The site on this DUF4176 domain-containing protein from Bacillota posed a problem of mixed chemistry. Hydrophobic side chains on its strands lay beside loops bearing both acidic and basic groups, so a binder had to cover nonpolar surface while accommodating nearby charges.

Target sequence: MAKQLLPNGSVVTLKGATKKLMTIGIEVEMEGDEKTYDYIAIPYPEGYIDSETMFLFMQEDIENVSFVGFVDAEMQVFRTALEETDENDAEKESDS

Starting minibinder, 63 residues: QLEELLAELAELKAEWRERKRELEAEGASPGEIVEAYDEISPRYVELEAEINEELWRERRRRQ

This is the structural model for those sequences.
Amino acid sequence: MAKQLLPNGSVVTLKGATKKLMTIGIEVEMEGDEKTYDYIAIPYPEGYIDSETMFLFMQEDIENVSFVGFVDAEMQVFRTALEETDENDAEKESDS
Amino acid sequence: QLEELLAELAELKAEWRERKRELEAEGASPGEIVEAYDEISPRYVELEAEINEELWRERRRRQ
């Protein structure tokens, strides 16, 4: 199933919390970790404090979206490339 | 005093680092980790403001 990840700069809250976060990265891989996280975020409104005060989570962890970040042609190209990779594989297998 | 504020900030950061590691090892949800941070965030913000104010005073003295 295709995921439509929020753009960087989006403001969200997570299930079980009320503190807002602002996303600053997507599809993040941590050192020594086999898992890729959907997002890394910093606290809102404080912003960046240090590398230990960043939060990793999956799309499924999001409770609410308060703000959707900036989207322009560059962001759309990135999203399309991710979707196109999946769609191209399916189209290549499917003869018309 | 700047030295005292910096020492308190270092202690707060160390306590947060350890608390975060504990929560991650226990399999805490991302929301639970955010809630734990929210308990310390007011003091963190206050310390940063106090440190900045002290640094500003030192610049004005110059010597």

All structures and outcomes described here were computed, and none was measured in a laboratory.

In the starting model, the binder's first helix met the target's Asp50 and Glu52 through Lys13, Trp16, Arg17 and Lys20. From the second helix, Ile33, Val34 and Tyr37 joined Trp16 around the target's Phe55. Each step mutated the current lead, initially this design, and mutations were carried forward only where stated.

## Step 1: Glu35Ala

Glu35Ala was predicted to boost binding and was carried forward. Both side chains only grazed the target's Gly16 and Ala17, but the binder's Ser41 gained hydrogen bonds to the target's Lys19 and Glu46. Removing a long, charged side chain may have let the helix settle more favorably.

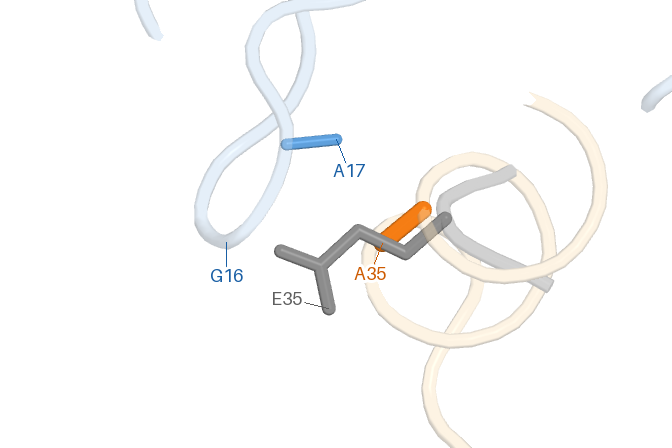
Glu35Ala beside target Gly16 and Ala17, with the old side chain in gray, the new one in orange and target residues in blue. These views use one predicted model apiece and draw its polar contacts as dashes; a bond that most other predictions lack is treated as absent in the text.

## Step 2: Val34Trp

With Val34Trp, predicted binding was far weaker. Valine had nestled among the target's Ala17, Lys19, Leu21 and Phe55, whereas tryptophan could not be placed reliably. Its indole ring was probably too large for that space.

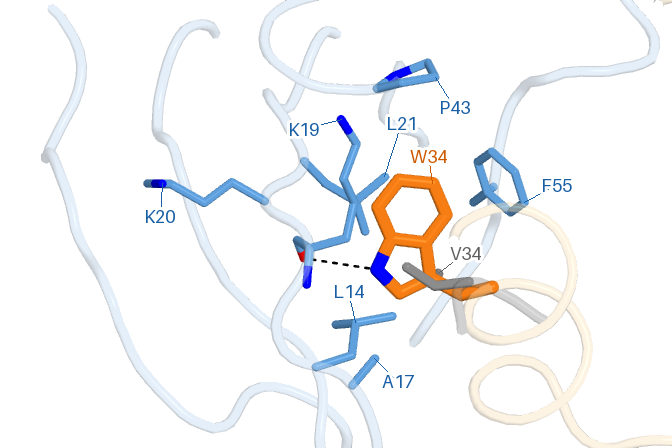
Val34Trp among target residues including Ala17, Lys19, Leu21 and Phe55.

## Step 3: Leu9Gln

Leu9Gln left computed binding about the same. Neither side chain at this first-helix position made lasting contact with the target, which probably explained why added polarity mattered little.

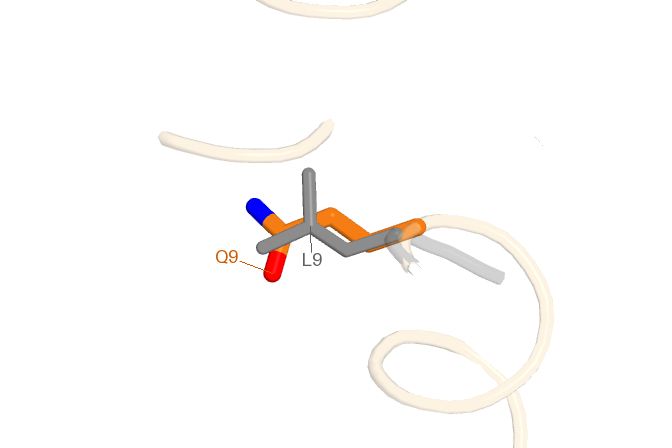
Leu9Gln, with no target residue near enough to be drawn.

## Step 4: Ser41Ala and Tyr44His

Together, Ser41Ala and Tyr44His had little effect on predicted binding. Histidine rested against the target's Ile49, as tyrosine had. Alanine gave up the serine's hydrogen bonds to target Lys19 and Glu46, and the binder's Tyr37 lost its Lys19 contact and its hydrogen bond to Glu46. Either these interactions were dispensable, or other changes, such as new packing of binder Trp16 against target Glu52, compensated.

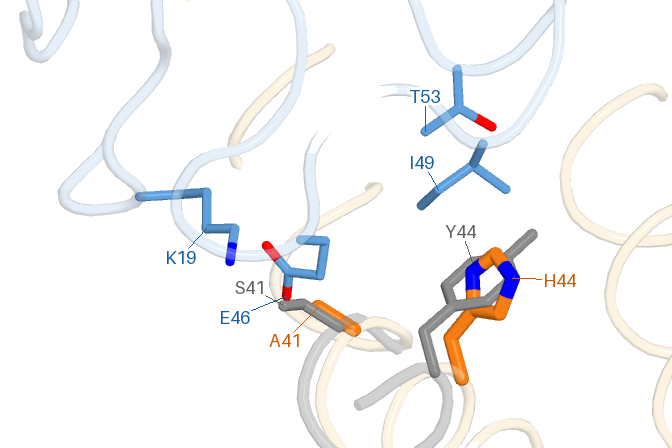
Ser41Ala and Tyr44His with target Lys19, Glu46, Ile49 and Thr53.

## Step 5: Val45Ile and Glu48Gln

The design carrying Val45Ile and Glu48Gln was predicted to bind more tightly and became the current lead. Isoleucine kept valine's contact with the target's Glu46, while binder position 48 had no stable partner before or after. Fuller packing or less negative charge facing an acidic site could have helped, but the contacts did not distinguish these explanations.

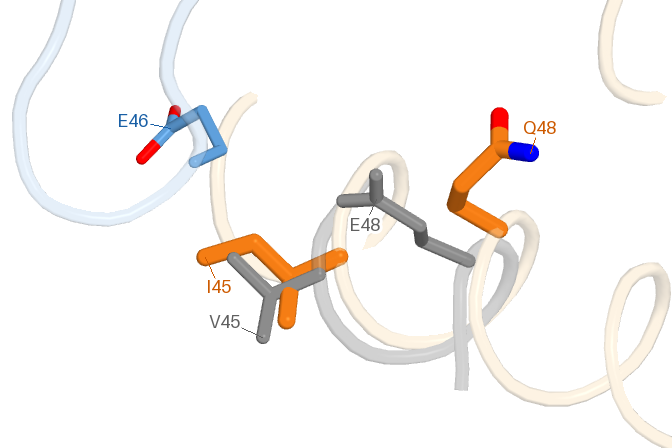
Val45Ile and Glu48Gln with target Glu46.

## Step 6: Val34Thr

Computed binding held steady with Val34Thr. Threonine retained contact with the target's Ala17, Lys19 and Leu21, though not Phe55. Because threonine closely resembles valine in shape, the contrast with tryptophan suggested that size mattered more here than strict hydrophobicity.

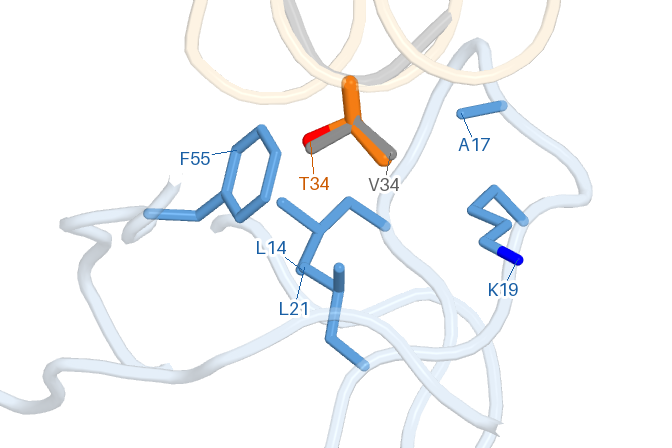
Val34Thr with target Leu14, Ala17, Lys19, Leu21 and Phe55.

## Step 7: Tyr44Gln

Tyr44Gln was predicted to diminish binding. Both residues touched the target's Ile49, but a flexible amide probably covered that hydrophobic side chain less well than a flat ring. The tolerance of histidine in step 4 fitted this reading.

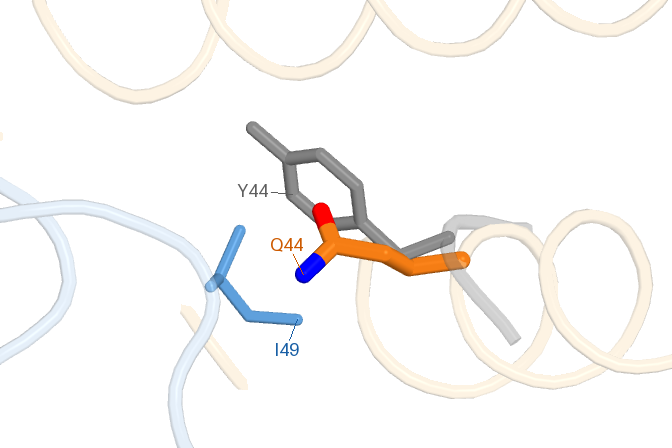
Tyr44Gln beside target Ile49.

## Step 8: Arg62Phe

Arg62Phe made no appreciable difference to predicted binding. At the binder's C-terminal end, neither arginine nor phenylalanine engaged the target consistently, so the new ring apparently had nothing to cover.

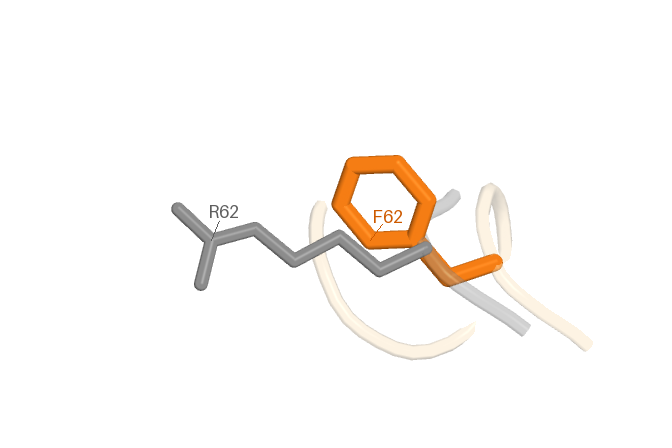
Arg62Phe, with the old binder superimposed on the new pose and no target residue close enough to show.

## Step 9: Pro30Ala

After Pro30Ala, computed binding was essentially unchanged. Proline, early in the second helix, had leaned on the target's Phe57 and Asp61. Alanine only brushed these and the target's Leu14 and Leu56, suggesting that close packing here contributed little.

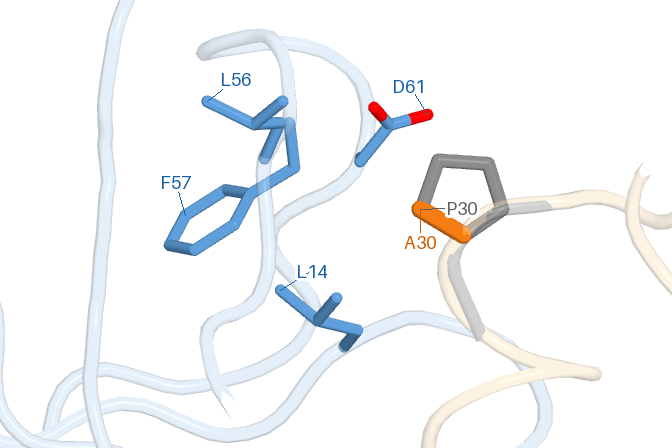
Pro30Ala with target Leu14, Leu56, Phe57 and Asp61.

## Step 10: Pro30Ala and Ile45Gln

Pairing Pro30Ala with Ile45Gln left predicted binding level with the current lead. Alanine again loosened the contact with target Phe57 and Asp61. Glutamine lay against the target's Pro45 and Glu46 and hydrogen-bonded to the latter, perhaps making up for the loss of isoleucine's nonpolar surface.

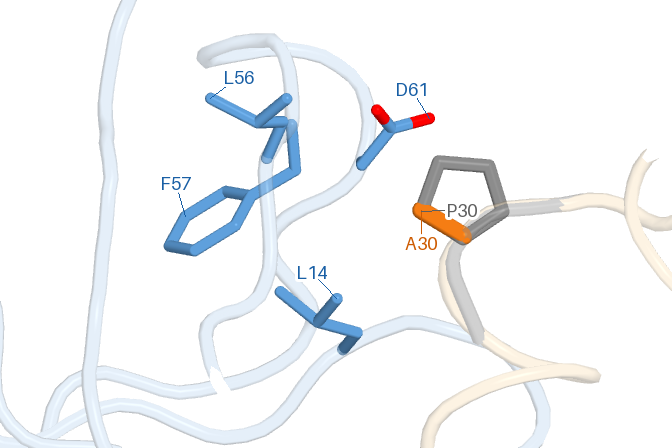
The Pro30Ala mutation of this pair, near target Leu14, Leu56, Phe57 and Asp61.

## Step 11: Arg17Lys and Ile33Thr

The variant with Arg17Lys and Ile33Thr was predicted to bind about as tightly as the current lead. Lysine preserved the positive charge and the contact with target Glu52, while threonine, branched like isoleucine, still reached target Phe55. Each seemed able to fill its predecessor's role.

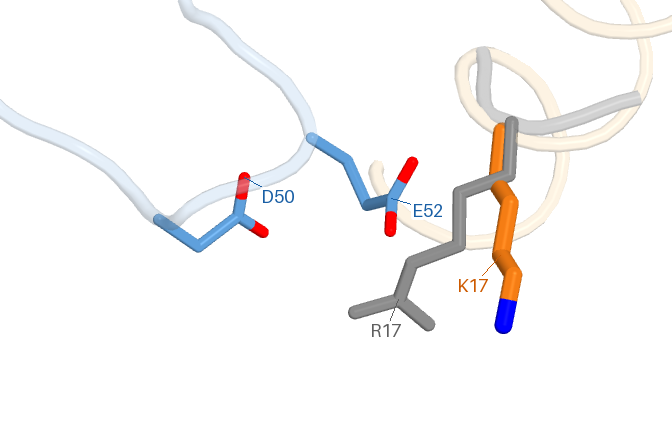
Arg17Lys near target Asp50 and Glu52.

## Step 12: Lys20Ile and Ile45Glu

With Lys20Ile and Ile45Glu, computed binding went down sharply. Isoleucine at position 20 touched the target's Glu52 but could not reproduce lysine's hydrogen bond to its backbone. The new glutamate formed a salt bridge with target Lys19 yet sat near the like charge of target Glu46, and binder Ser41 lost its hydrogen bonds to both. A salt bridge also appeared between binder Arg17 and target Glu52. Repulsion and lost hydrogen bonds plausibly outweighed the gains, although neither mutation was tested alone.

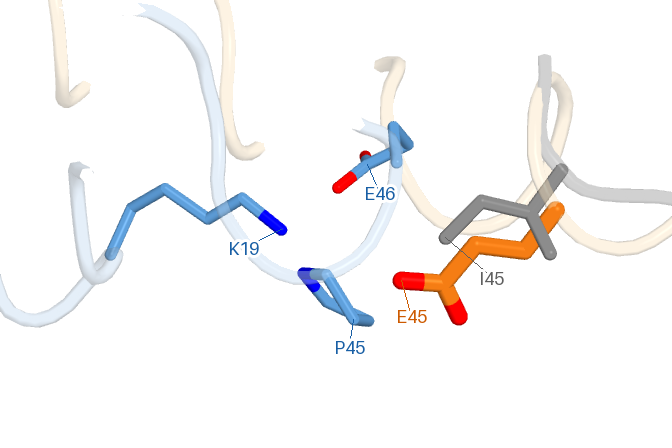
Ile45Glu with target Lys19, Pro45 and Glu46.

## Step 13: Ala35Gly and Ile45Val

Ala35Gly with Ile45Val gave weaker predicted binding. In the current lead, alanine rested on the target's Ala17, which glycine scarcely reached, while valine maintained contact with target Glu46. Glycine's low helix propensity or the smaller packing surface at either position could have been responsible.

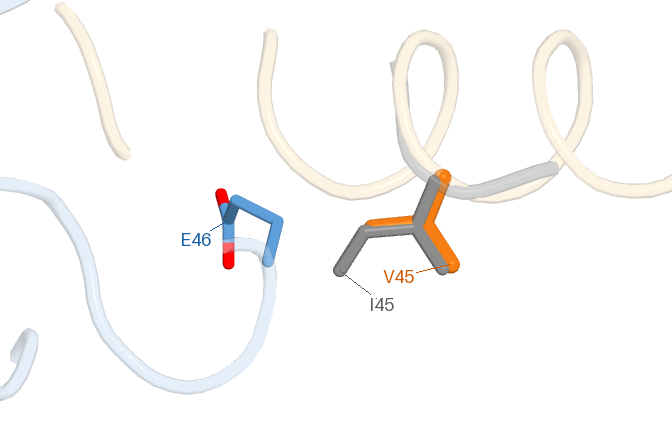
Ile45Val beside target Glu46.

## Step 14: Lys13Gln and Ile45Arg

Lys13Gln and Ile45Arg were together predicted to diminish binding. Binder position 13 remained at the fringe of the target's Ile49 and Asp50. Arginine formed a salt bridge with target Glu46 but approached the positive charge of target Lys19. The binder also lost Ser41's hydrogen bonds and Tyr37's packing against Glu46. As in step 12, a charge that attracted one member of this target pair may have repelled the other.

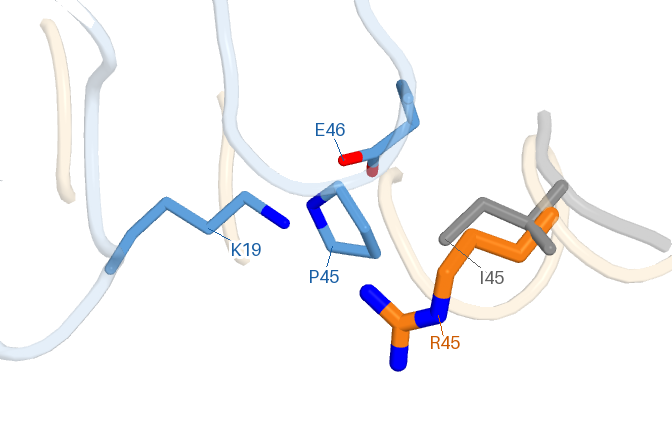
Ile45Arg with target Lys19, Pro45 and Glu46.

## Step 15: Arg17Trp and Ile45Phe

The design with Arg17Trp and Ile45Phe was predicted to bind more weakly. Tryptophan kept the contact with target Glu52 and added packing and a hydrogen bond to target Asp50, while phenylalanine spanned target Pro45 and Glu46. However, hydrogen bonds disappeared from binder Trp16 to the Glu52 backbone and from binder Ser41 to target Lys19 and Glu46. One or both bulky rings may have disturbed the neighboring fit.

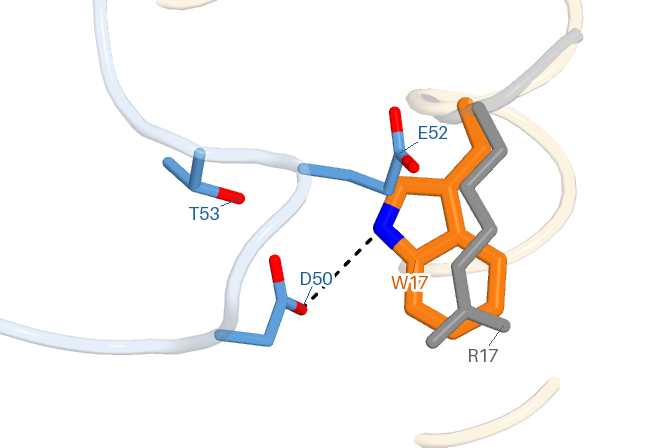
Arg17Trp with target Asp50, Glu52 and Thr53.

## Step 16: Tyr37Val and Ser41Val

Tyr37Val combined with Ser41Val made predicted binding much weaker. Tyrosine had contacted the target's Lys19, Pro43, Glu46, Thr53 and Phe55 and hydrogen-bonded to Glu46, whereas its replacement reached only Phe55. Valine at position 41 touched Glu46 without serine's hydrogen bonds, and binder Trp16 gained packing against target Glu52. Since losing the serine had been tolerated in step 4, the missing tyrosine was the likelier cause, though it was not isolated.

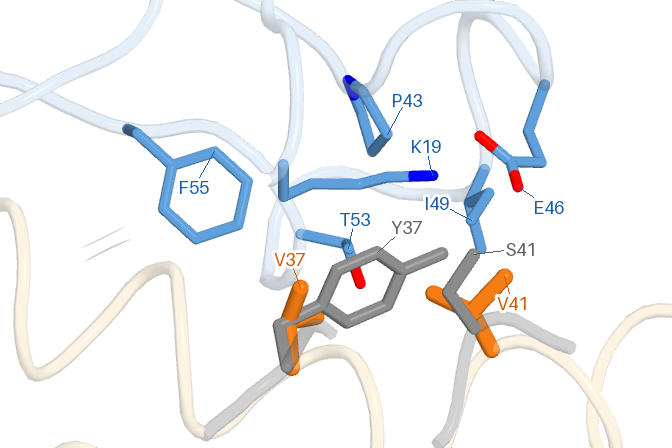
Tyr37Val and Ser41Val with target Lys19, Pro43, Glu46, Ile49, Thr53 and Phe55.

## Step 17: Arg17His and Ile33Leu

With Arg17His and Ile33Leu, computed binding went up, and both were carried forward. Histidine stayed against the target's Glu52 and added a hydrogen bond to its Asp50, while leucine kept the contact with target Phe55. Binder Lys13 now lay against target Ile49, and binder Lys20 formed a salt bridge with Glu52, although binder Trp16 lost its hydrogen bond to that residue's backbone. A compact partner for Asp50, a better fit on Phe55, or both may have contributed.

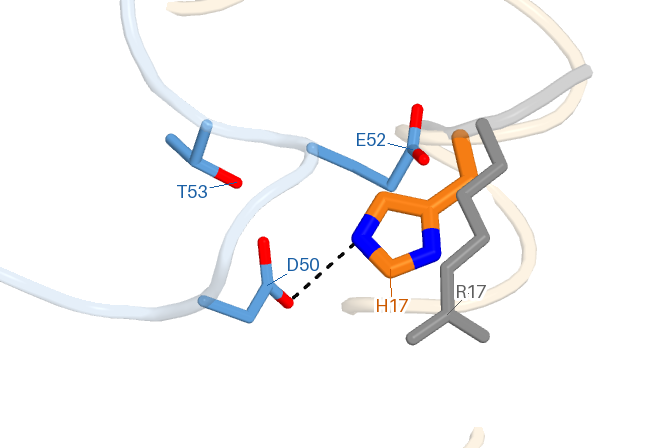
Arg17His with target Asp50, Glu52 and Thr53.

## Step 18: Leu33Ile and Ser41Asn

Leu33Ile plus Ser41Asn was predicted to diminish binding. Isoleucine still met the target's Phe55, and asparagine hydrogen-bonded to target Glu46 but not Lys19. The binder lost Lys13's contact with target Ile49 and Tyr37's packing against Glu46. Its Lys20 traded the salt bridge with target Glu52 for a hydrogen bond to the target's Met54 backbone, while its Arg21 paired with Glu52. These scattered changes suggested a shifted fit that could not be assigned to either mutation.

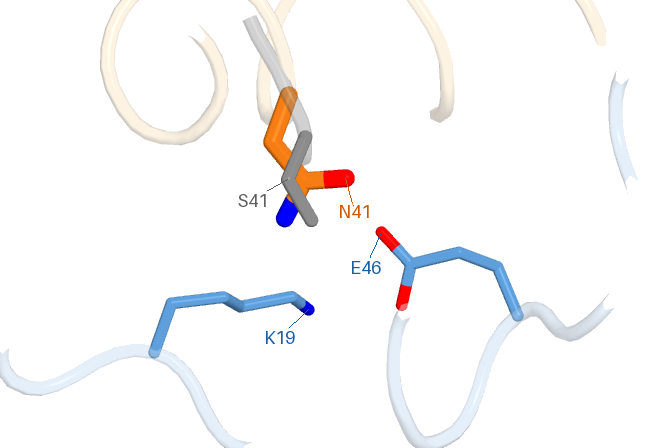
Ser41Asn with target Lys19 and Glu46.

## The resulting design

The best design came from step 17 and carried Arg17His, Ile33Leu, Glu35Ala, Val45Ile and Glu48Gln. It was predicted to bind far more tightly than the starting design, and its interface was modelled with confidence.

Final sequence: QLEELLAELAELKAEWHERKRELEAEGASPGELVAAYDEISPRYIELQAEINEELWRERRRRQ

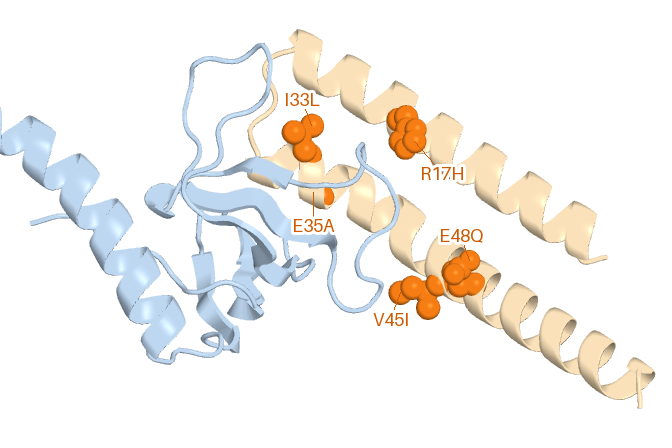
The final complex, with the target in pale blue, the binder in pale orange and side chains that differ from the start as orange spheres.

## What the target wanted from a binder

The predictions favored a hydrophobic cluster of binder Trp16, Leu33, Val34 and Tyr37 around the target's Phe55, with the tyrosine also hydrogen-bonding to target Glu46. Binder position 34 suited a small branched residue, position 35 favored alanine over glutamate, and position 44 appeared to need an aromatic ring against target Ile49.

Near the target's Lys19 and Glu46, the favored side chains were uncharged: a small one, such as serine, at binder position 41, and isoleucine or glutamine at 45. At the target's Asp50 and Glu52, the best design offered hydrogen bonds from His17 and Lys20. Binder positions 9, 30 and 62 tolerated the substitutions tried.

The predictions argued most directly against tryptophan at binder position 34 and glutamine at 44. Paired mutations also suggested avoiding a charge or a large ring at 45, glycine at 35, and the loss of Lys20 or Tyr37.